# Side-chain substitutions in a minibinder against a MaoC-like domain-containing protein

Target, a MaoC-like domain-containing protein: MTVNVTLDHEPSQVRYLDDIVVGTSWVTRGRTITESDVLTFATWSGDMHPLHTDEEYARTSTFGTRVFHGPGALSVAFGLEMSLGWKIGSAIAFLGIRDWTFLAPVFIGDTLHVREQVVEVTPSRTKPDRGVVATKVEVVNQDDVVTQQGIWTVMLSRRPA

Starting minibinder: MKFNERRIKRKIRSVSGIDAPERDMAALYFAYQAAARAEDAAAADREIRRLLARYLERRLGLSPEQIDEVLAEFD

A model of the two together, with the target as the first chain:
């Protein structure tokens, strides 16, 4: 585990646009992917492709066993990043994801964590109480392999007067 | 020689007696391919050596000497 995983899950202070500096970074706790996670995402999304659901089918695939859906692991990454807590009260809207790539498989039993770094802060030109924060996000497994990465953008408020 | 899952898996067994899981080799292979597409060949080679060394130490418990022997396959 990198030294940035926190065992203390108490939320830190809410961070507003005014508190965000380019280069600031975070590392989340780890979360182990279970068979239940894969089946839940498959049934919920309707993506029952046998690569995710049929071990005999997946055994002969490039992966050699069932693989977690790329979007399923992305959804887990959202939860990991939200657990940092700093956007509760200040986030106005999640605006988008760009340049997102799937780089390595995620398997049942893998433990994921998220690394996130602020790459851009853009004050709103028309609304002085807010701005856009762009972060580089990496979804990383127990072997330090980046499994997917890209840029998340969020509209964040300034601190209330 | 470039990263080859079967060759590295075989070398790990030769050096340590451990039969490393196919899925772990696949994950490392995909990481190498991603690095090779995004960076120059030297940078990709450094990254896969780092990841493999970490894997051998932390997941398989190999000694520094054993790790060096496995990594020599890339020389």

All structures and binding outcomes described here were computed rather than measured.

## 1. A27T

Predicted binding improved after A27T. In binder helix 2, Ala27 had only grazed target Ala104, Pro105 and Val145, whereas Thr27 packed against Val145. The small branched side chain probably fitted this nonpolar surface better, although binder Arg23 lost its salt bridge to target Asp110. This variant became the parent sequence.

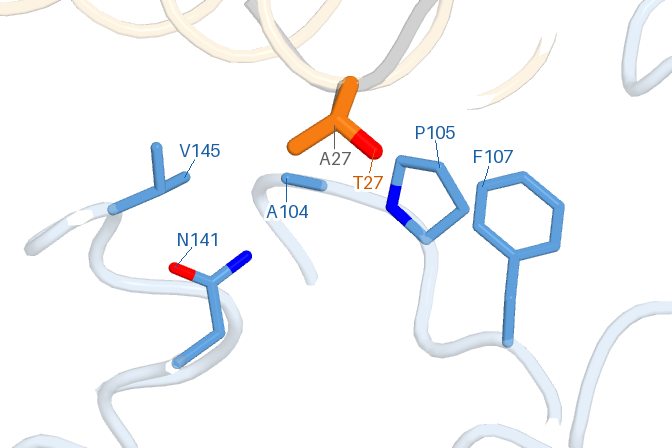
A27T near target Pro105 and Val145, with the old side chain gray, the new one orange and target residues blue. Dashes in these pictures mark polar contacts in a single prediction; the discussion ignores those that don't recur across predictions.

## 2. A34L

Introducing A34L was predicted to weaken binding greatly. Ala34, in helix 2, had rested against target Leu103, and the variant could not be placed confidently on the target. Leucine may have been too large for this spot.

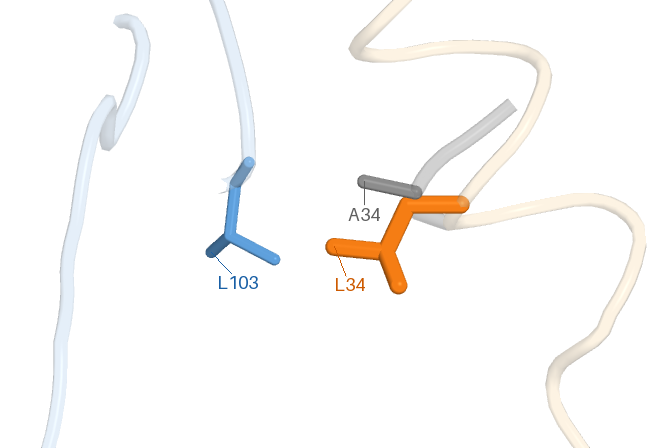
A34L beside target Leu103.

## 3. L51Y + R54K

Modelled binding dropped sharply with L51Y + R54K. In helix 3, Leu51 had packed on target Asp144 and Val145, and Arg54 on Asp143 and Asp144. No reliable complex emerged, and the two substitutions could not be judged separately.

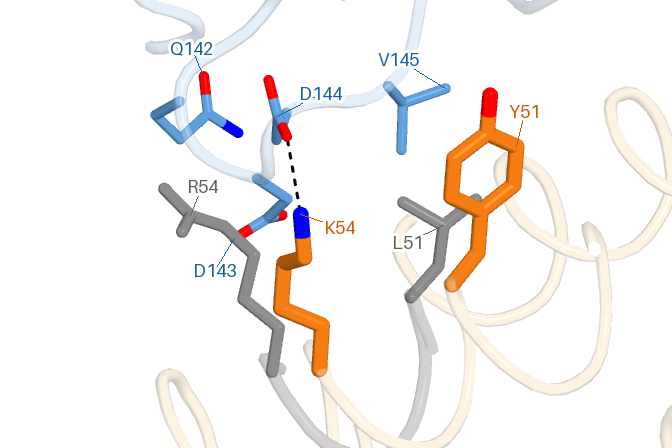
L51Y + R54K near target Asp143, Asp144 and Val145.

## 4. R37A + R59K

Once R37A + R59K was made, the predicted interaction was severely undermined. Arg37, in helix 2, had only brushed target Leu103, while Arg59, in helix 3, had packed and formed a salt bridge with target Asp143. The variant's placement was uncertain, and either substitution could have contributed.

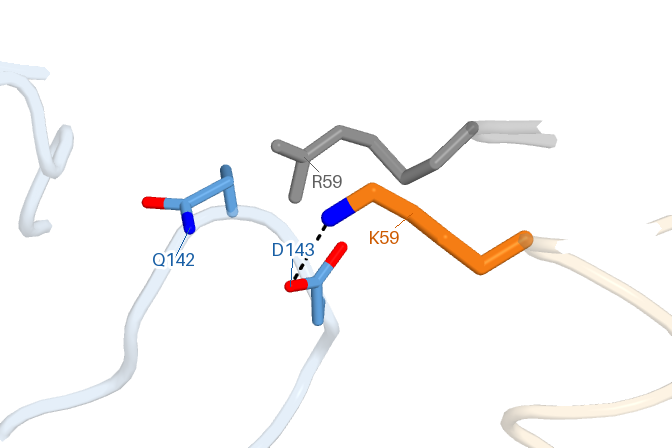
R59K near target Gln142 and Asp143.

## 5. A26I

For A26I, binding was expected to rise. Ala26, in helix 2, had lightly touched target Thr62 and Phe63, and isoleucine extended this contact to Pro105. Binder Arg23 regained its salt bridge to target Asp110 but stopped packing on Thr65. Extra nonpolar coverage, the restored bridge or both may have helped. The parent sequence now carried A27T + A26I.

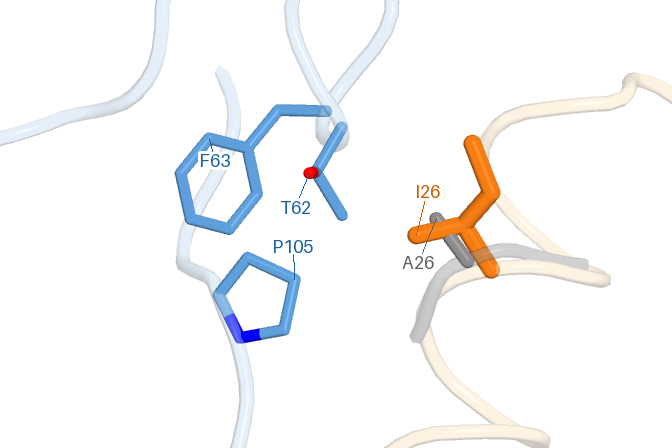
A26I beside target Thr62, Phe63 and Pro105.

## 6. A34L

Retested in this background, A34L was predicted to bind far less avidly than the parent sequence. This time Leu34 packed on target Leu103, just as alanine had. The contacts did not explain the loss, but both leucine variants were consistent with limited room.

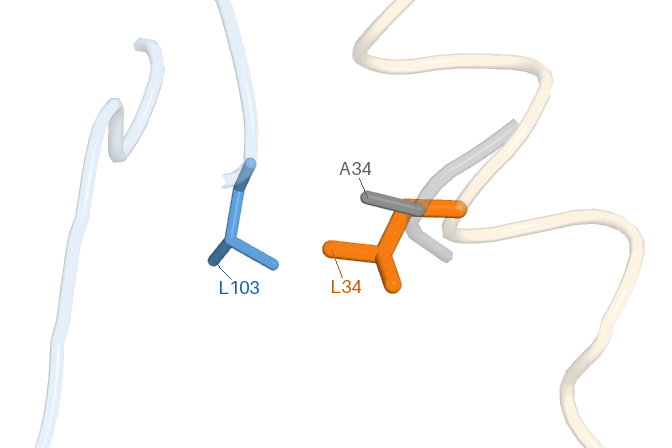
A34L next to target Leu103.

## 7. T27R

Computed binding deteriorated greatly after T27R. Thr27 had packed on target Val145, and the arginine variant had no dependable binding position. A long, charged side chain probably suited this close nonpolar contact poorly.

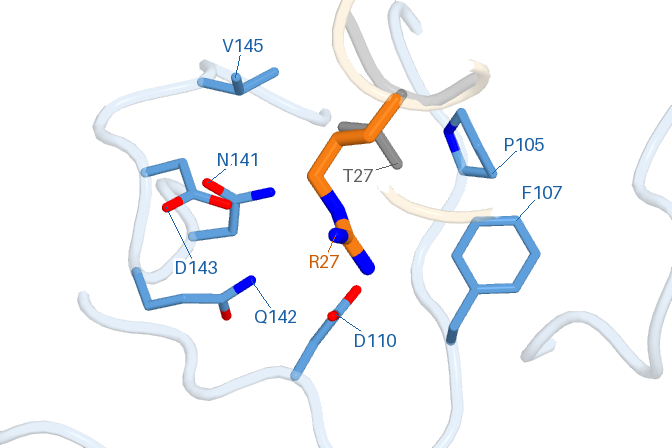
T27R laid onto the earlier design's pose, near target Pro105, Phe107 and Val145.

## 8. L28V + R54K

Introducing L28V + R54K was predicted to weaken binding substantially. In helix 2, Val28 lost leucine's slight contact with target Val145. Lys54 still packed on target Asp144 and gained a salt bridge to it, but gave up arginine's packing on Asp143 and hydrogen bond to the Gln142 backbone. The new bridge evidently could not offset the combined changes.

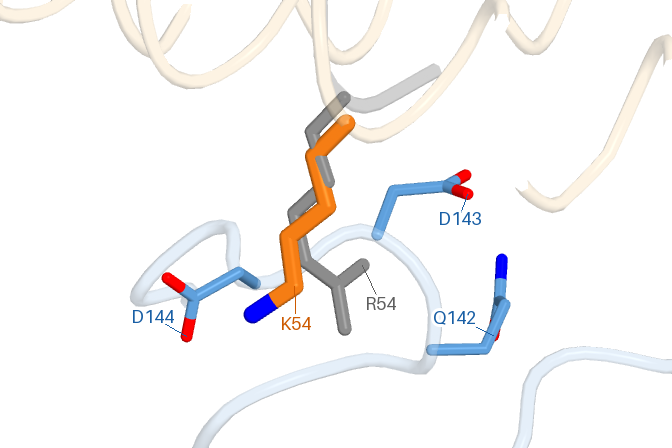
R54K near target Gln142, Asp143 and Asp144.

## 9. R54L

Modelled binding stayed about level with R54L. Leucine only skimmed target Asp143 and Asp144 and could not make the hydrogen bond to Gln142, suggesting that arginine's contacts here were dispensable. The parent sequence kept Arg54.

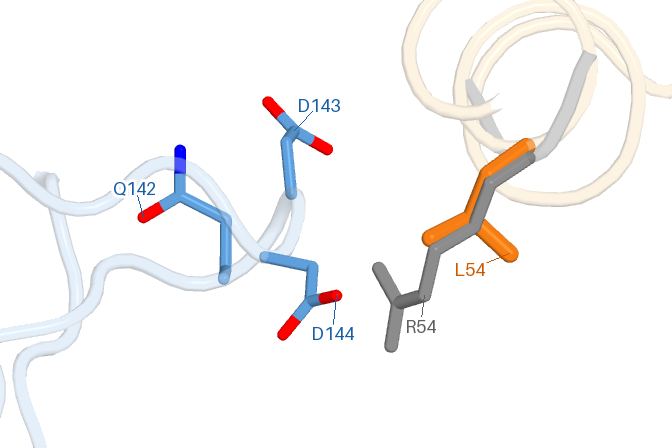
R54L near target Gln142, Asp143 and Asp144.

## 10. R50W

Once R50W was made, the predicted interaction was undermined. In helix 3, tryptophan replaced the salt bridge to target Asp144 with packing alone. Binder Arg54 took over the bridge, losing its own packing on that aspartate and its hydrogen bond to target Gln142. An aromatic ring was probably a poorer partner for the carboxylate than a positive charge.

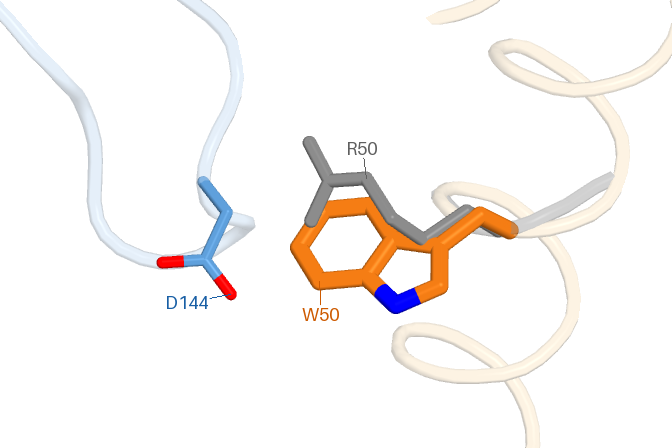
R50W beside target Asp144.

## 11. R59K

For R59K alone, binding was expected to fall. Lysine kept the salt bridge to target Asp143 but no longer packed against it. Charge alone therefore seemed insufficient, and arginine's broad, flat guanidinium group may have supplied useful contact.

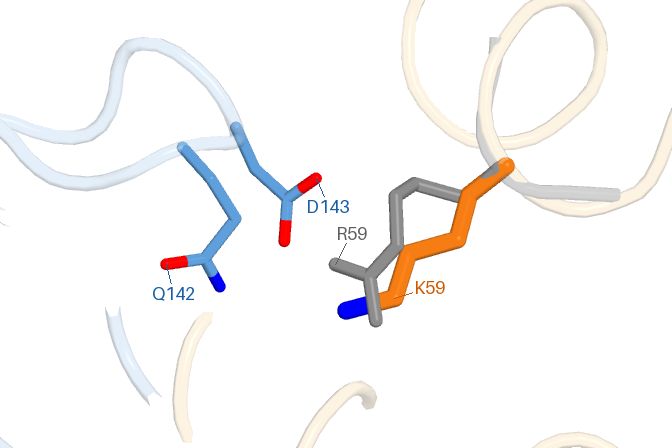
R59K beside target Gln142 and Asp143.

## 12. R23A + I26S

The binder with R23A + I26S was predicted to bind far less avidly than the parent sequence. Arg23, in helix 2, had packed on target Phe107, hydrogen-bonded to the Ile108 backbone and paired with Asp110, while Ile26 had grazed the target around Phe63. Shortening both plausibly removed too much contact, and no convincing complex was obtained.

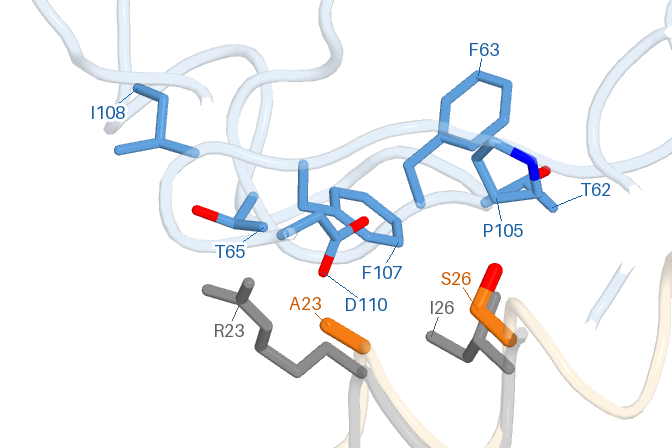
R23A + I26S near target Phe63, Phe107, Ile108 and Asp110.

## 13. Y55H

Predicted binding deteriorated sharply after Y55H. Tyr55, in helix 3, had made only slight contact with target Asp143, whereas histidine packed on it and formed a hydrogen bond. However, binder Arg59 lost its packing on that aspartate, and binder Arg23 its salt bridge to target Asp110. The local gain may have cost more valuable contacts.

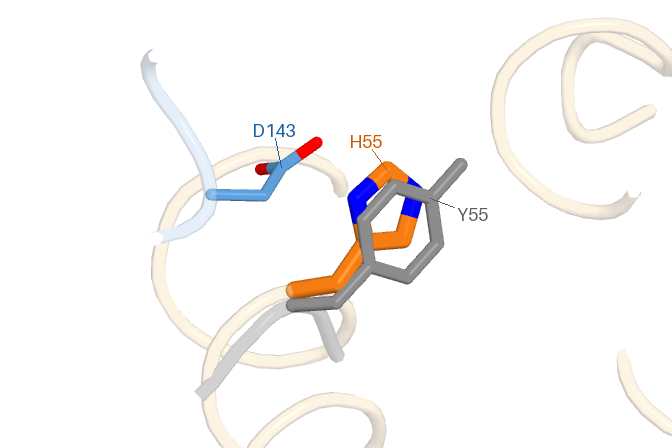
Y55H beside target Asp143.

## 14. R54Y

Introducing R54Y was predicted to weaken binding. Tyrosine still packed on target Asp143 and Asp144 but lacked the hydrogen bond to Gln142. Since leucine had lost that bond without penalty, the bulky, rigid ring was a likelier cause.

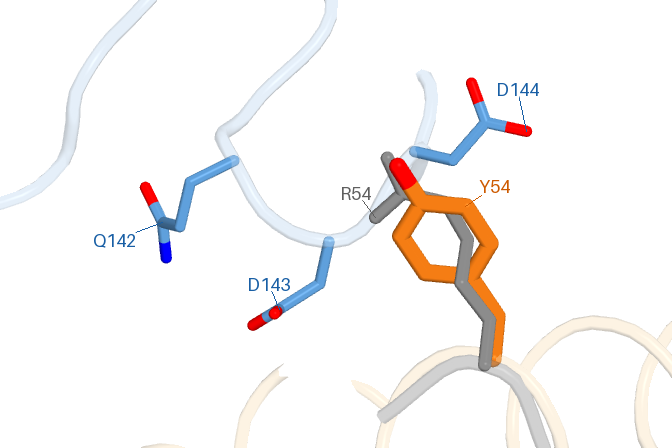
R54Y near target Gln142, Asp143 and Asp144.

## 15. L51H

Modelled binding dropped steeply with L51H. Leu51 had lain against target Asp144 and Val145, and the histidine variant found no well-defined position. A polar ring was probably a poor replacement for an aliphatic side chain beside valine.

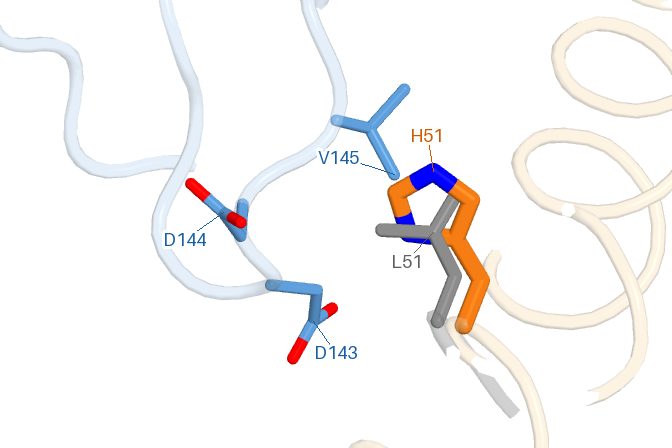
L51H near target Asp144 and Val145.

## 16. L51F

Once L51F was made, the predicted interaction was greatly undermined. Phenylalanine kept the packing on target Asp144 and Val145, but binder Ala31 lost its packing on that valine and binder Arg54 its hydrogen bond to target Gln142. Every variant with a ring at position 51 had fared much worse, suggesting that shape mattered as well as hydrophobicity.

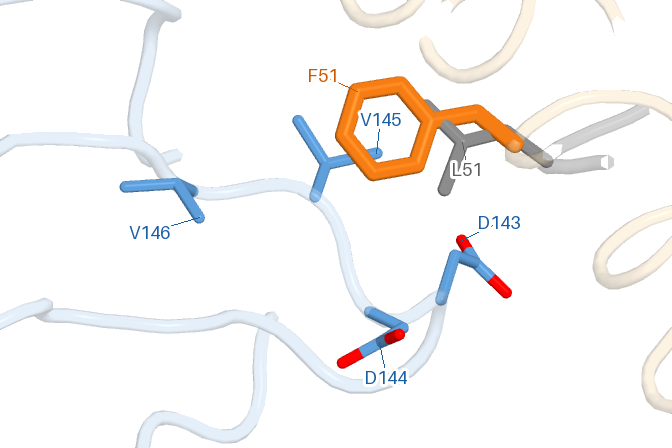
L51F near target Asp144 and Val145.

## 17. F30W + A31P

For F30W + A31P, binding was expected to fall a long way. In helix 2, Trp30 kept phenylalanine's packing on target Phe63, Ala104 and Pro105 but lost Thr62. Pro31 packed on target Val145 as alanine had, while binder Ala34 no longer packed on target Leu103. Either the larger ring or proline's tendency to distort helices could have been responsible.

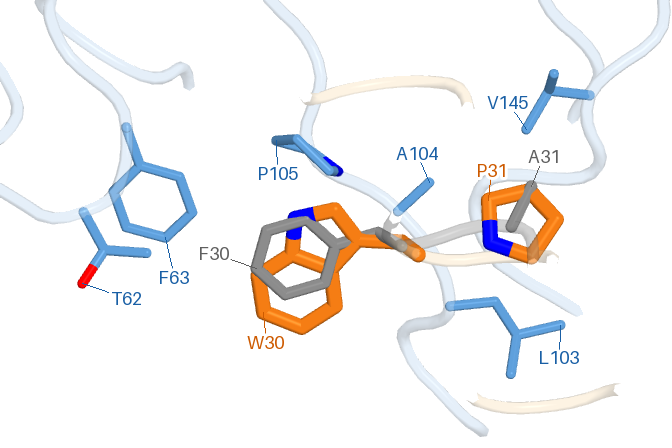
F30W + A31P near target Phe63, Leu103, Pro105 and Val145.

## 18. R23K + F74M

The binder with R23K + F74M was predicted to bind more avidly than the parent sequence. Lys23 retained the packing on target Phe107 and the hydrogen bond to the Ile108 backbone, but not the salt bridge to Asp110. Position 74, in helix 4, made no lasting target contact with either side chain. The contacts did not explain the gain, and neither substitution was tested alone. Both were carried forward.

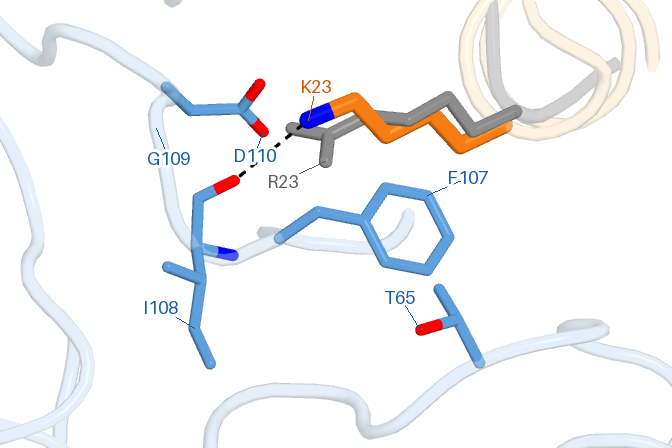
R23K near target Phe107, Ile108 and Asp110.

## The resulting design

The best design carried R23K + A26I + T27A's reverse, A27T, together with F74M. Its interface was modelled with confidence, and its predicted binding was far better than that of the starting minibinder.

Final sequence: MKFNERRIKRKIRSVSGIDAPEKDMITLYFAYQAAARAEDAAAADREIRRLLARYLERRLGLSPEQIDEVLAEMD

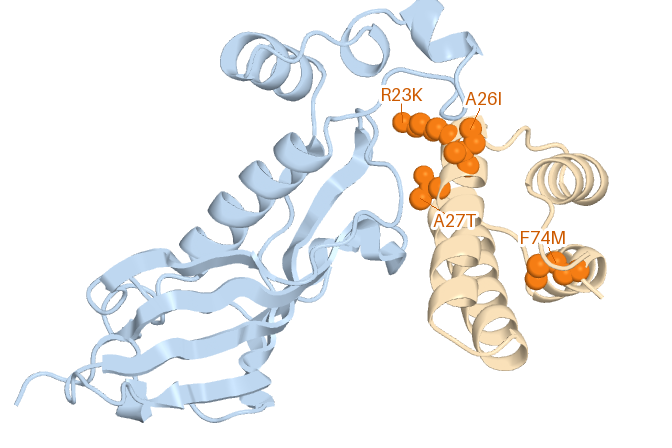
The final complex, with the target pale blue, the binder pale orange and side chains that differ from the start as orange spheres.

## What the predictions favored

The predictions favored close, largely nonpolar packing from binder helix 2. Phe30 covered target Thr62, Phe63, Ala104 and Pro105, and Ile26 added packing on target Phe63 in the final model. The small Thr27 and Ala31 met target Val145, and Ala34 met target Leu103. At binder position 23, a long basic side chain reached target Phe107 and the Ile108 backbone, while the salt bridge to Asp110 appeared optional.

From binder helix 3, the predictions favored arginines at positions 50 and 59, facing target Asp144 and Asp143 respectively. They also favored aliphatic Leu51 against target Val145, and tyrosine over histidine at position 55. Position 54 accepted arginine or leucine.

The choices to avoid, on these predictions, were extra bulk at binder positions 27 and 34, rings at 50, 51 and 54, and lysine at 59. The combinations F30W + A31P, L28V + R54K and R23A + I26S were also disfavored. A new hydrogen bond or salt bridge did not ensure better predicted binding when existing packing was lost.